Designing a minibinder for the FDX-ACB domain of Drosophila mitochondrial phenylalanine-tRNA ligase

The most distinctive residue of this site is a loop lysine, which offers a binder both a charged tip and a long hydrocarbon stem. It belongs to the FDX-ACB domain of the probable mitochondrial phenylalanine-tRNA ligase of Drosophila melanogaster, here the target of a 90-residue helical minibinder. All structures and outcomes below are computed, and none is measured.

Target sequence: SHYPQCTNDLSFWLPQDIEVDAGFSPNDFYDLVRSVAGDMVEQISLVDKFKHPKTGKSSVCFRIVYRHMERTLTQAEVNEIHKQIASASVDSFNVQIR

Starting binder: NRLKEMIEELYEAIKELIYLAVEKGLSEEDALEAAKKVGENMGLSEDQTEELVKDFKFILDWALTSENMNYVFEDLKDFAQEFMEEVAAQ

The two are predicted to dock like this:
């Protein structure tokens, strides 16, 4: 596709004692994003994992590349889908958006 | 308020040390000694300063392997806030 892409990061704290591959699967997040955004997501990658040395809580940051193969996405469309993904993540994984 | 000022002071100091270690070649040994001086200069107890240096080493080791310093600096803000809130509770 020659249509422009828009990249947004989504970062959240996992529940206490939950870590990547120990109670939280990035693949489940990818499936969630696909179910919410369908053809508007080109790529998802995990770009940061952090474990806070004081609280012991873990956070993750995912980078989501939004692009549609047949048209230019507007910023408003991207913002709305991104918000829906964030809300769905809270509902599905009991995370706190950063 | 004083707590917010201390949080910001700690954040800015450790951010600078991380930057120097990652970008300008400051050794880990020198960065840890500087972190100890930060704790002493801020009036932390000996035990609090030792904890700061221990936690800072963990963060420094993480920062040295990080692909994006913007994420490191955002995580430093959370650390500084939680660390100083714990200090204030003591």
């Amino acid at each position: 596709s020659h249509y422009p892409q828009c990249t947004n990061d989504l970062s959240f704290w996992l529940p206490q004692d939950i870590e990547v591959d120990a109670g939280f699967s990035p693949n489940d997040f990818y499936d969630l994003v696909r179910s919410v955004a369908g053809d508007m997501v080109e790529q998802i990658s995990l770009v940061d994992k952090f474990k806070h040395p004081k609280t012991g809580k873990s956070s993750v940051c995912f980078r989501i590349v939004y692009r549609h193969m047949e048209r230019t996405l507007t910023q408003a469309e991207v913002n709305e889908i991104h918000k829906q993904i964030a809300s769905a993540s809270v509902d599905s994984f009991n995370v706190q958006i950063r | 308020n004083r707590l917010k000022e201390m949080i910001e002071e700690l954040y800015e100091a450790i951010k600078e040390l991380i930057y120097l270690a990652v970008e300008k070649g400051l050794s880990e040994e020198d960065a840890l000694e500087a972190a100890k001086k930060v704790g002493e200069n801020m009036g932390l107890s000996e035990d609090q300063t030792e904890e700061l240096v221990k936690d800072f080493k963990f963060i420094l080791d993480w920062a040295l392997t990080s692909e994006n310093m913007n994420y490191v600096f955002e995580d430093l803000k959370d650390f500084a806030q939680e660390f100083m809130e714990e200090v204030a509770a003591q």

That lysine, Lys54, shares a target loop with Pro53 and Thr55. The target's strands present Asp9, Ser11, Trp13, Asp48, Phe50, His52, Cys61 and Arg63, and another loop supplies Arg98. The starting binder meets this surface with helices 3 and 4. Each trial mutates the best binder so far, called the reference, and is compared with it.

1. Ile59Ser in helix 3 and Glu86Asp in helix 4 together rank lower than the starting design. In the reference, Ile59 rests against target Pro53, and Glu86 forms a salt bridge with target Lys54. The variant has no reliably modelled pose. Serine gives up hydrophobic surface and aspartate has less reach, so either mutation could be responsible.

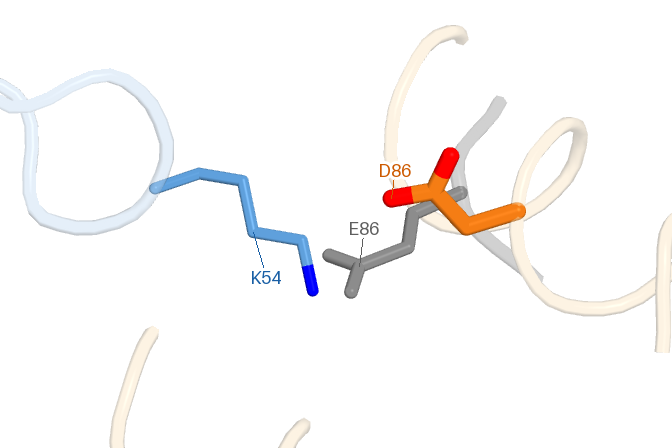
Glu86Asp is shown beside target Lys54, with the old side chain in gray, the new one in orange and the target in blue. Dashes in these pictures mark polar contacts in a single prediction; the discussion ignores those that don't recur across predictions.

2. Asn68Gly, in the loop before helix 4, is predicted to diminish binding. Asn68 only grazes target Arg63, yet the glycine variant cannot be placed with confidence. So light a contact explains little, though glycine may make the loop too flexible.

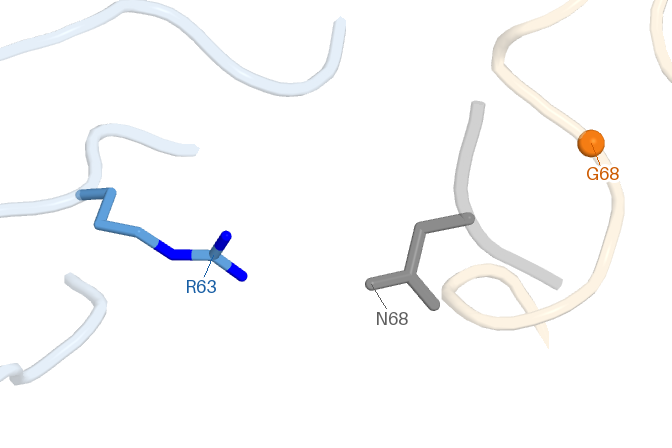
Asn68Gly appears near target Arg63, with the variant laid onto the earlier design's pose.

3. With Asp78Ala in helix 4, the binder underperforms in silico. Asp78 lies against target Trp13, pairs with target Arg98 and makes a backbone hydrogen bond to target His52. The variant's pose is uncertain. Alanine retains the backbone but has no carboxylate, which makes the lost charge pair a plausible cause.

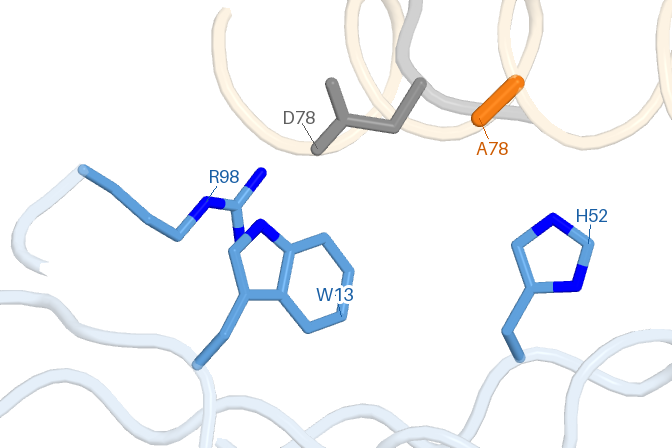
Asp78Ala is drawn with target Trp13, His52 and Arg98.

4. Tyr71Asn, also in helix 4, ranks lower. The tyrosine hydrogen-bonds to the target's Asp9 and Arg63 while covering its Val47, Asp48 and Cys61. No dependable pose emerges with asparagine, which can form hydrogen bonds but probably lacks the length and flat surface to span these strands.

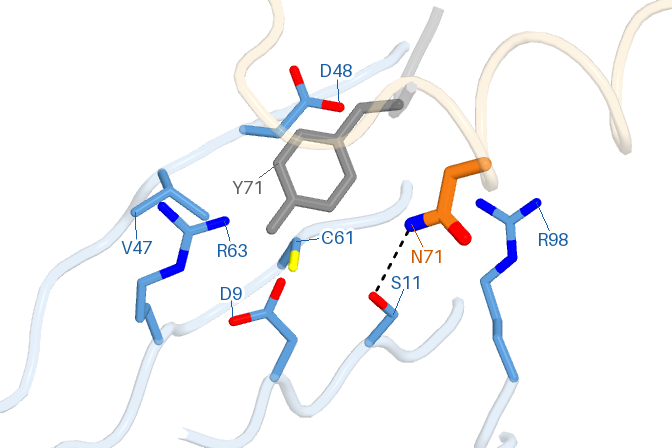
Tyr71Asn is shown among target Asp9, Ser11, Val47, Asp48, Cys61, Arg63 and Arg98.

5. The helix 3 mutation Asp55Tyr is predicted to diminish binding. Asp55 sits against target Pro53 and forms a salt bridge with the adjacent Lys54. The variant's placement is unresolved, but a bulky neutral ring seems a poor substitute for an acid next to that lysine.

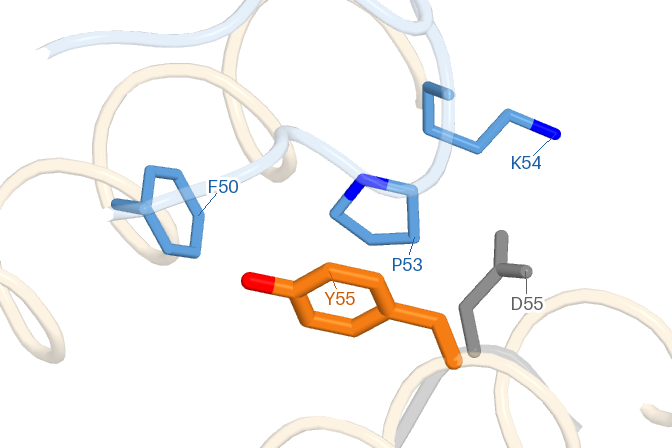
Asp55Tyr is overlaid on the earlier design's pose, beside target Phe50, Pro53 and Lys54.

6. Combining Phe79His and Phe83Asp in helix 4 gives a variant that underperforms in silico. Phe79 contacts target His52, Pro53 and Lys54, and Phe83 leans on the same lysine. With both replaced by polar residues, the complex is no longer modelled confidently. Reduced hydrophobic packing may be the reason, although the two effects cannot be separated.

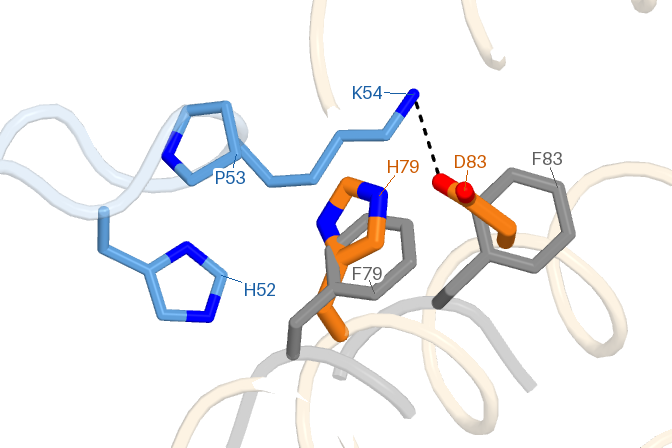
Phe79His and Phe83Asp appear with target His52, Pro53 and Lys54.

7. Glu82Asn in helix 4 ranks lower, so the starting design is still the reference. Glu82 lies along target His52 and Thr55, whereas the variant has no trustworthy pose. Asparagine has a shorter stem and is a poorer helix former, and either property could matter.

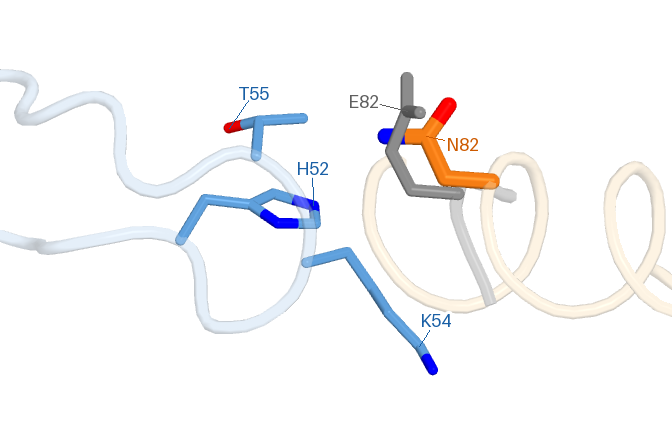
Glu82Asn is shown next to target His52, Lys54 and Thr55.

8. Asn68Lys, in the binder's loop, is predicted to boost binding and becomes the reference. Where asparagine only brushed target Arg63, lysine reaches target Asp9 and Cys61 and forms a salt bridge with the aspartate. That pairing presumably outweighs having the positive Arg63 nearby. Other contacts change too: binder Glu67 pairs with target Arg63, binder Trp62 hydrogen-bonds to target Asp48, and binder Phe58 meets target Phe50. Meanwhile, binder Tyr71 lets go of target Val47, Asp48 and Arg63, so the benefit may come partly from a wider rearrangement.

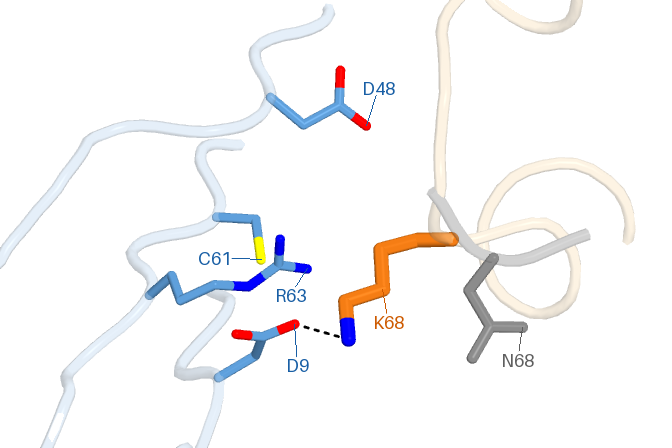
Asn68Lys is drawn with target Asp9, Asp48, Cys61 and Arg63, with the old binder laid onto the new pose.

9. Asp75Phe in helix 4 ranks far lower than the new reference. In that design, Asp75 nestles against the target's Trp13, Phe50 and His52, with a backbone hydrogen bond to the histidine and a salt bridge to target Arg98. Phenylalanine might look suited to such aromatic neighbours, but it yields no reliable pose. The position appears to need a compact side chain that can also pair with the arginine.

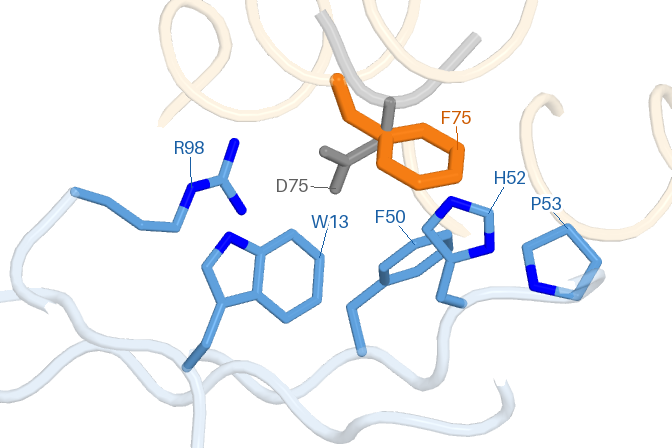
Asp75Phe is shown among target Trp13, Phe50, His52, Pro53 and Arg98.

10. Together, Tyr71Thr and Asp78Glu in helix 4 are predicted to diminish binding sharply. Tyr71 now rests on target Ser11 and Arg98, while Asp78 has only a glancing contact with target His52. The variant cannot be positioned with any certainty. Losing the ring is the more obvious suspect, but this trial does not isolate it.

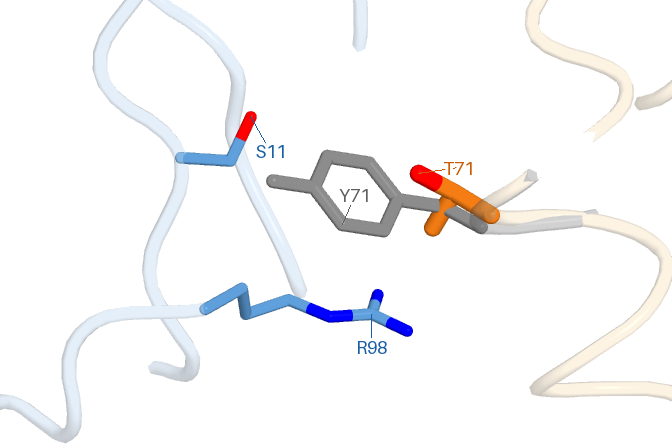
Tyr71Thr appears beside target Ser11 and Arg98, with the variant superimposed on the earlier design's pose.

11. A binder carrying Asp55Glu in helix 3 and Asp75Ser in helix 4 underperforms by a wide margin in silico. The two aspartates pair with target Lys54 and Arg98 respectively, and the variant's contacts are uncertain. Glutamate preserves the charge while serine removes it, which points tentatively to position 75. The extra length at position 55 could also contribute.

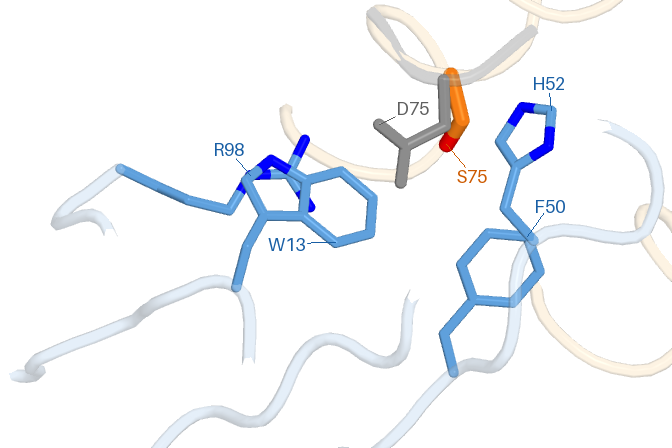
Asp75Ser is laid onto the earlier design's pose, with target Trp13, Phe50, His52 and Arg98.

12. With Phe83Asn in helix 4, the design ranks far lower. Phe83 lies against target Lys54, and the asparagine variant has no convincing pose. In this reference, the cost could come from lost packing, from asparagine's poor fit to a helix, or from both.

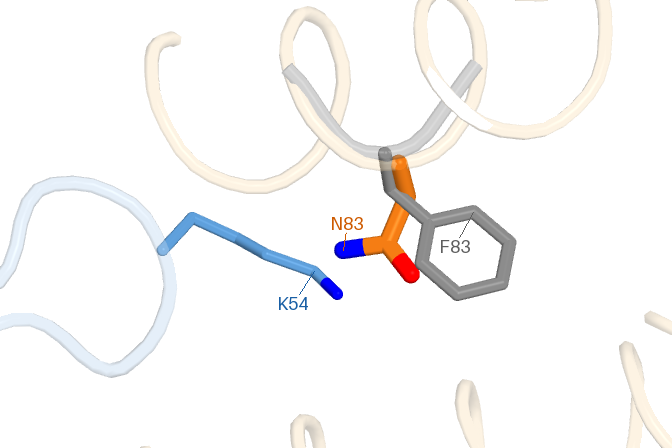
Phe83Asn is shown by target Lys54, with the variant placed on the earlier design's pose.

13. Glu82Ile in helix 4 is predicted to boost binding greatly, and it is carried forward. Both the glutamate in the reference and the new isoleucine contact target Lys54, so a change of partner does not explain the gain. One reading is that isoleucine better suits the lysine's hydrocarbon stem, leaving other binder acids to satisfy its charged tip.

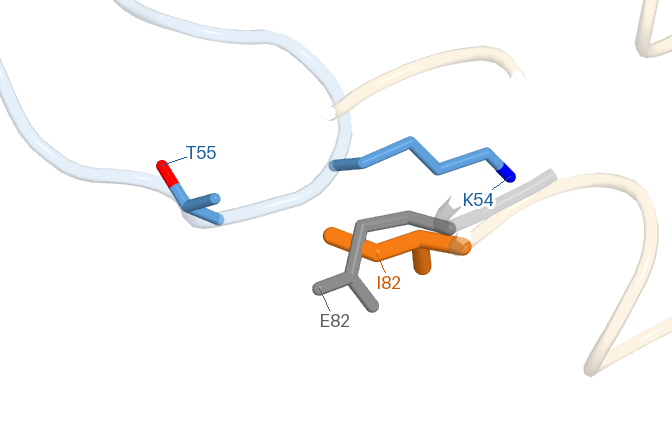
Glu82Ile is drawn alongside target Lys54 and Thr55.

14. The loop mutation Lys68Tyr underperforms in silico. The lysine's salt bridge to target Asp9 gives way to tyrosine packing against target Val47, and the pose shifts. Binder Trp62 and Ser66 lose their hydrogen bonds to target Asp48. Instead, Trp62 bonds to the backbone of target Lys49, and binder Tyr71 bonds to target Asp9. These replacements apparently do not make up for the charge pair and the contacts lost with it.

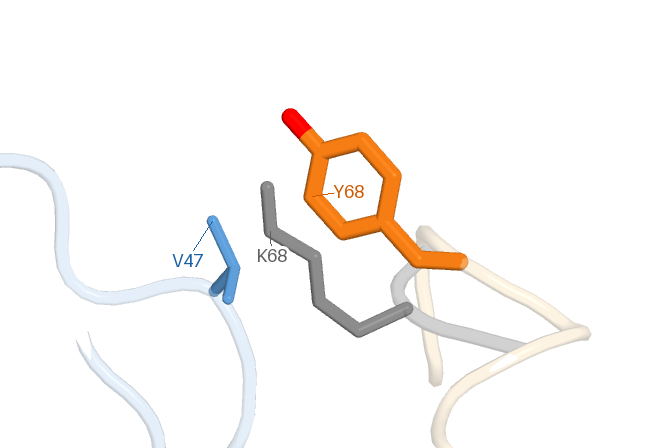
Lys68Tyr appears with target Val47, with the old binder superimposed on the new pose.

15. Phe58Val in helix 3 and Phe83Ser in helix 4 jointly outperform the reference in silico, and both are kept. Phe58 spans target Phe50, Lys51 and Pro53, whereas valine touches only the proline. Ser83 scarcely reaches target Lys54, against which the phenylalanine rested. Elsewhere, binder Asp55 gains packing with that lysine, and binder Lys68 with target Cys61. Smaller side chains may let the binder settle more comfortably, though neither mutation can be credited alone. The contrast with trial 12 could reflect the different substitute, the accompanying valine or the presence of Ile82.

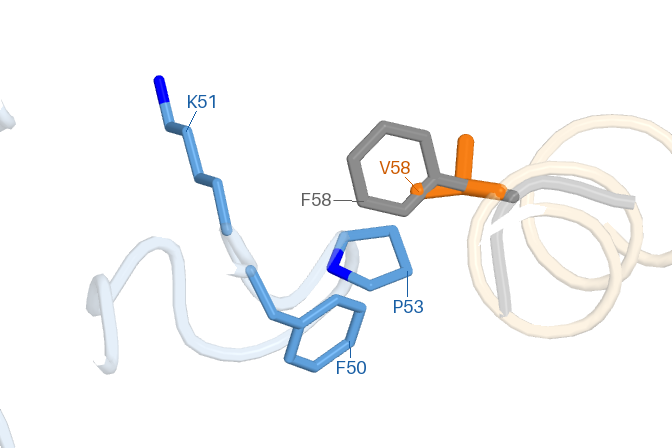
Phe58Val is shown with target Phe50, Lys51 and Pro53.

16. Tyr71Leu in helix 4 ranks lower. Leucine keeps the tyrosine's contact with target Arg98 but loses the one with target Ser11. Taken with the asparagine and threonine variants, this suggests that the position benefits from tyrosine's long aromatic side chain, and that hydrophobicity alone is not enough.

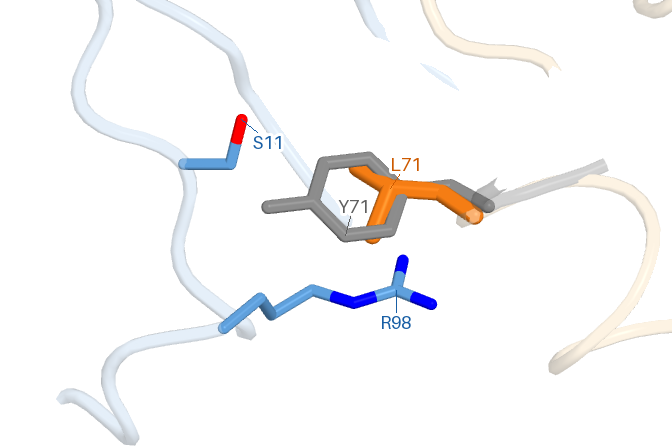
Tyr71Leu is drawn next to target Ser11 and Arg98.

17. Ser83Ala in helix 4 ranks about level with the reference, so serine stays. Both residues merely skim target Lys54, and binder Asp55 loses its packing against that lysine at no evident cost. The serine hydroxyl therefore seems to contribute little.

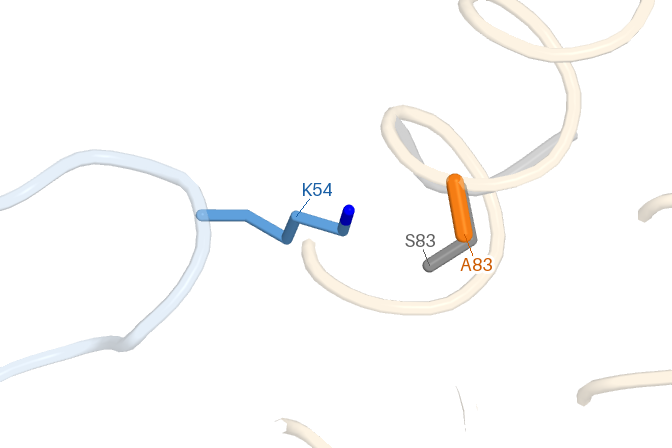
Ser83Ala appears beside target Lys54.

18. Glu74Pro in helix 4 is predicted to diminish binding severely. Glu74 forms a salt bridge with target Arg98, while proline makes no lasting contact with the target. Binder Trp62 loses its packing against target Asp48, and binder Ser66 loses its hydrogen bond there, although binder Ile82 picks up target Thr55. Proline removes the charge and cannot donate a helical backbone hydrogen bond, so distortion of the helix may explain the more distant changes.

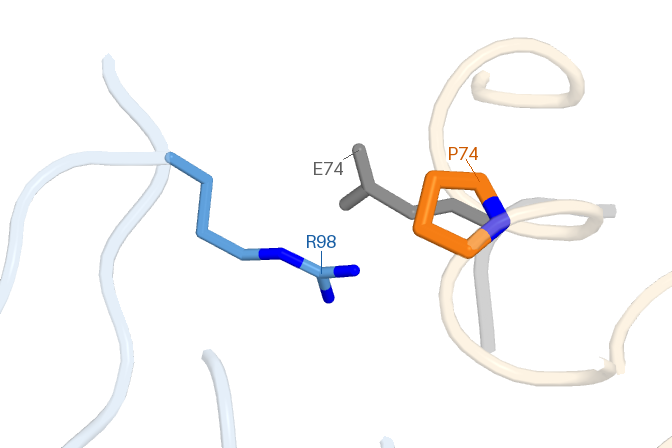
Glu74Pro is shown with target Arg98.

The best design overall is the one from trial 15, carrying Phe58Val, Asn68Lys, Glu82Ile and Phe83Ser. It ranks far higher than the start, and its interface is predicted with confidence.

Final binder: NRLKEMIEELYEAIKELIYLAVEKGLSEEDALEAAKKVGENMGLSEDQTEELVKDFKVILDWALTSEKMNYVFEDLKDFAQISMEEVAAQ

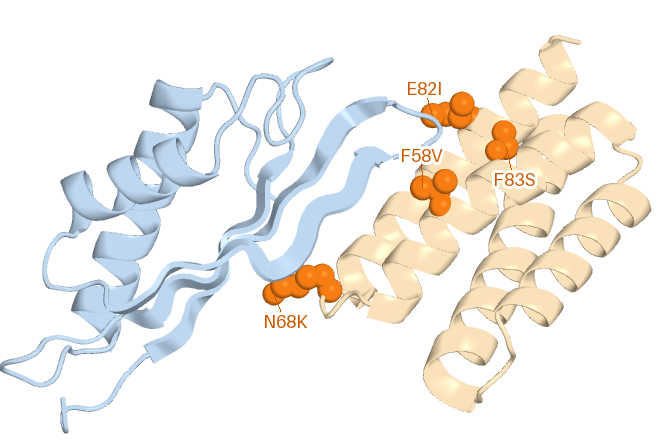
The whole final complex is shown with the target in pale blue, the binder in pale orange and the side chains that differ from the start as orange spheres.

Around the target's Pro53 and Lys54, the predictions favor a mix of charge pairing and hydrophobic packing. Binder Glu51, Asp55 and Glu86 supply acids for the lysine, Phe79 and Ile82 lie against it, and Val58 and Ile59 cover the proline. With Val58 and Ile82 present, binder position 83 can be as small as serine or alanine.

Across the strands, the favored binder has Lys68 to pair with target Asp9, and Tyr71 to span target Ser11 and Arg98. Binder Glu74 and Asp75 both pair with that arginine, with the compact aspartate also fitting against target Trp13, Phe50 and His52. Binder Trp62 and Ser66 hydrogen-bond to target Asp48, and binder Glu67 pairs with target Arg63, though no trial mutates these positions. The predictions argue against glycine or tyrosine at binder position 68, smaller side chains at 71, aromatic rings in place of the acids at 55 and 75, asparagine at 82 or 83, and proline at 74 within the helix.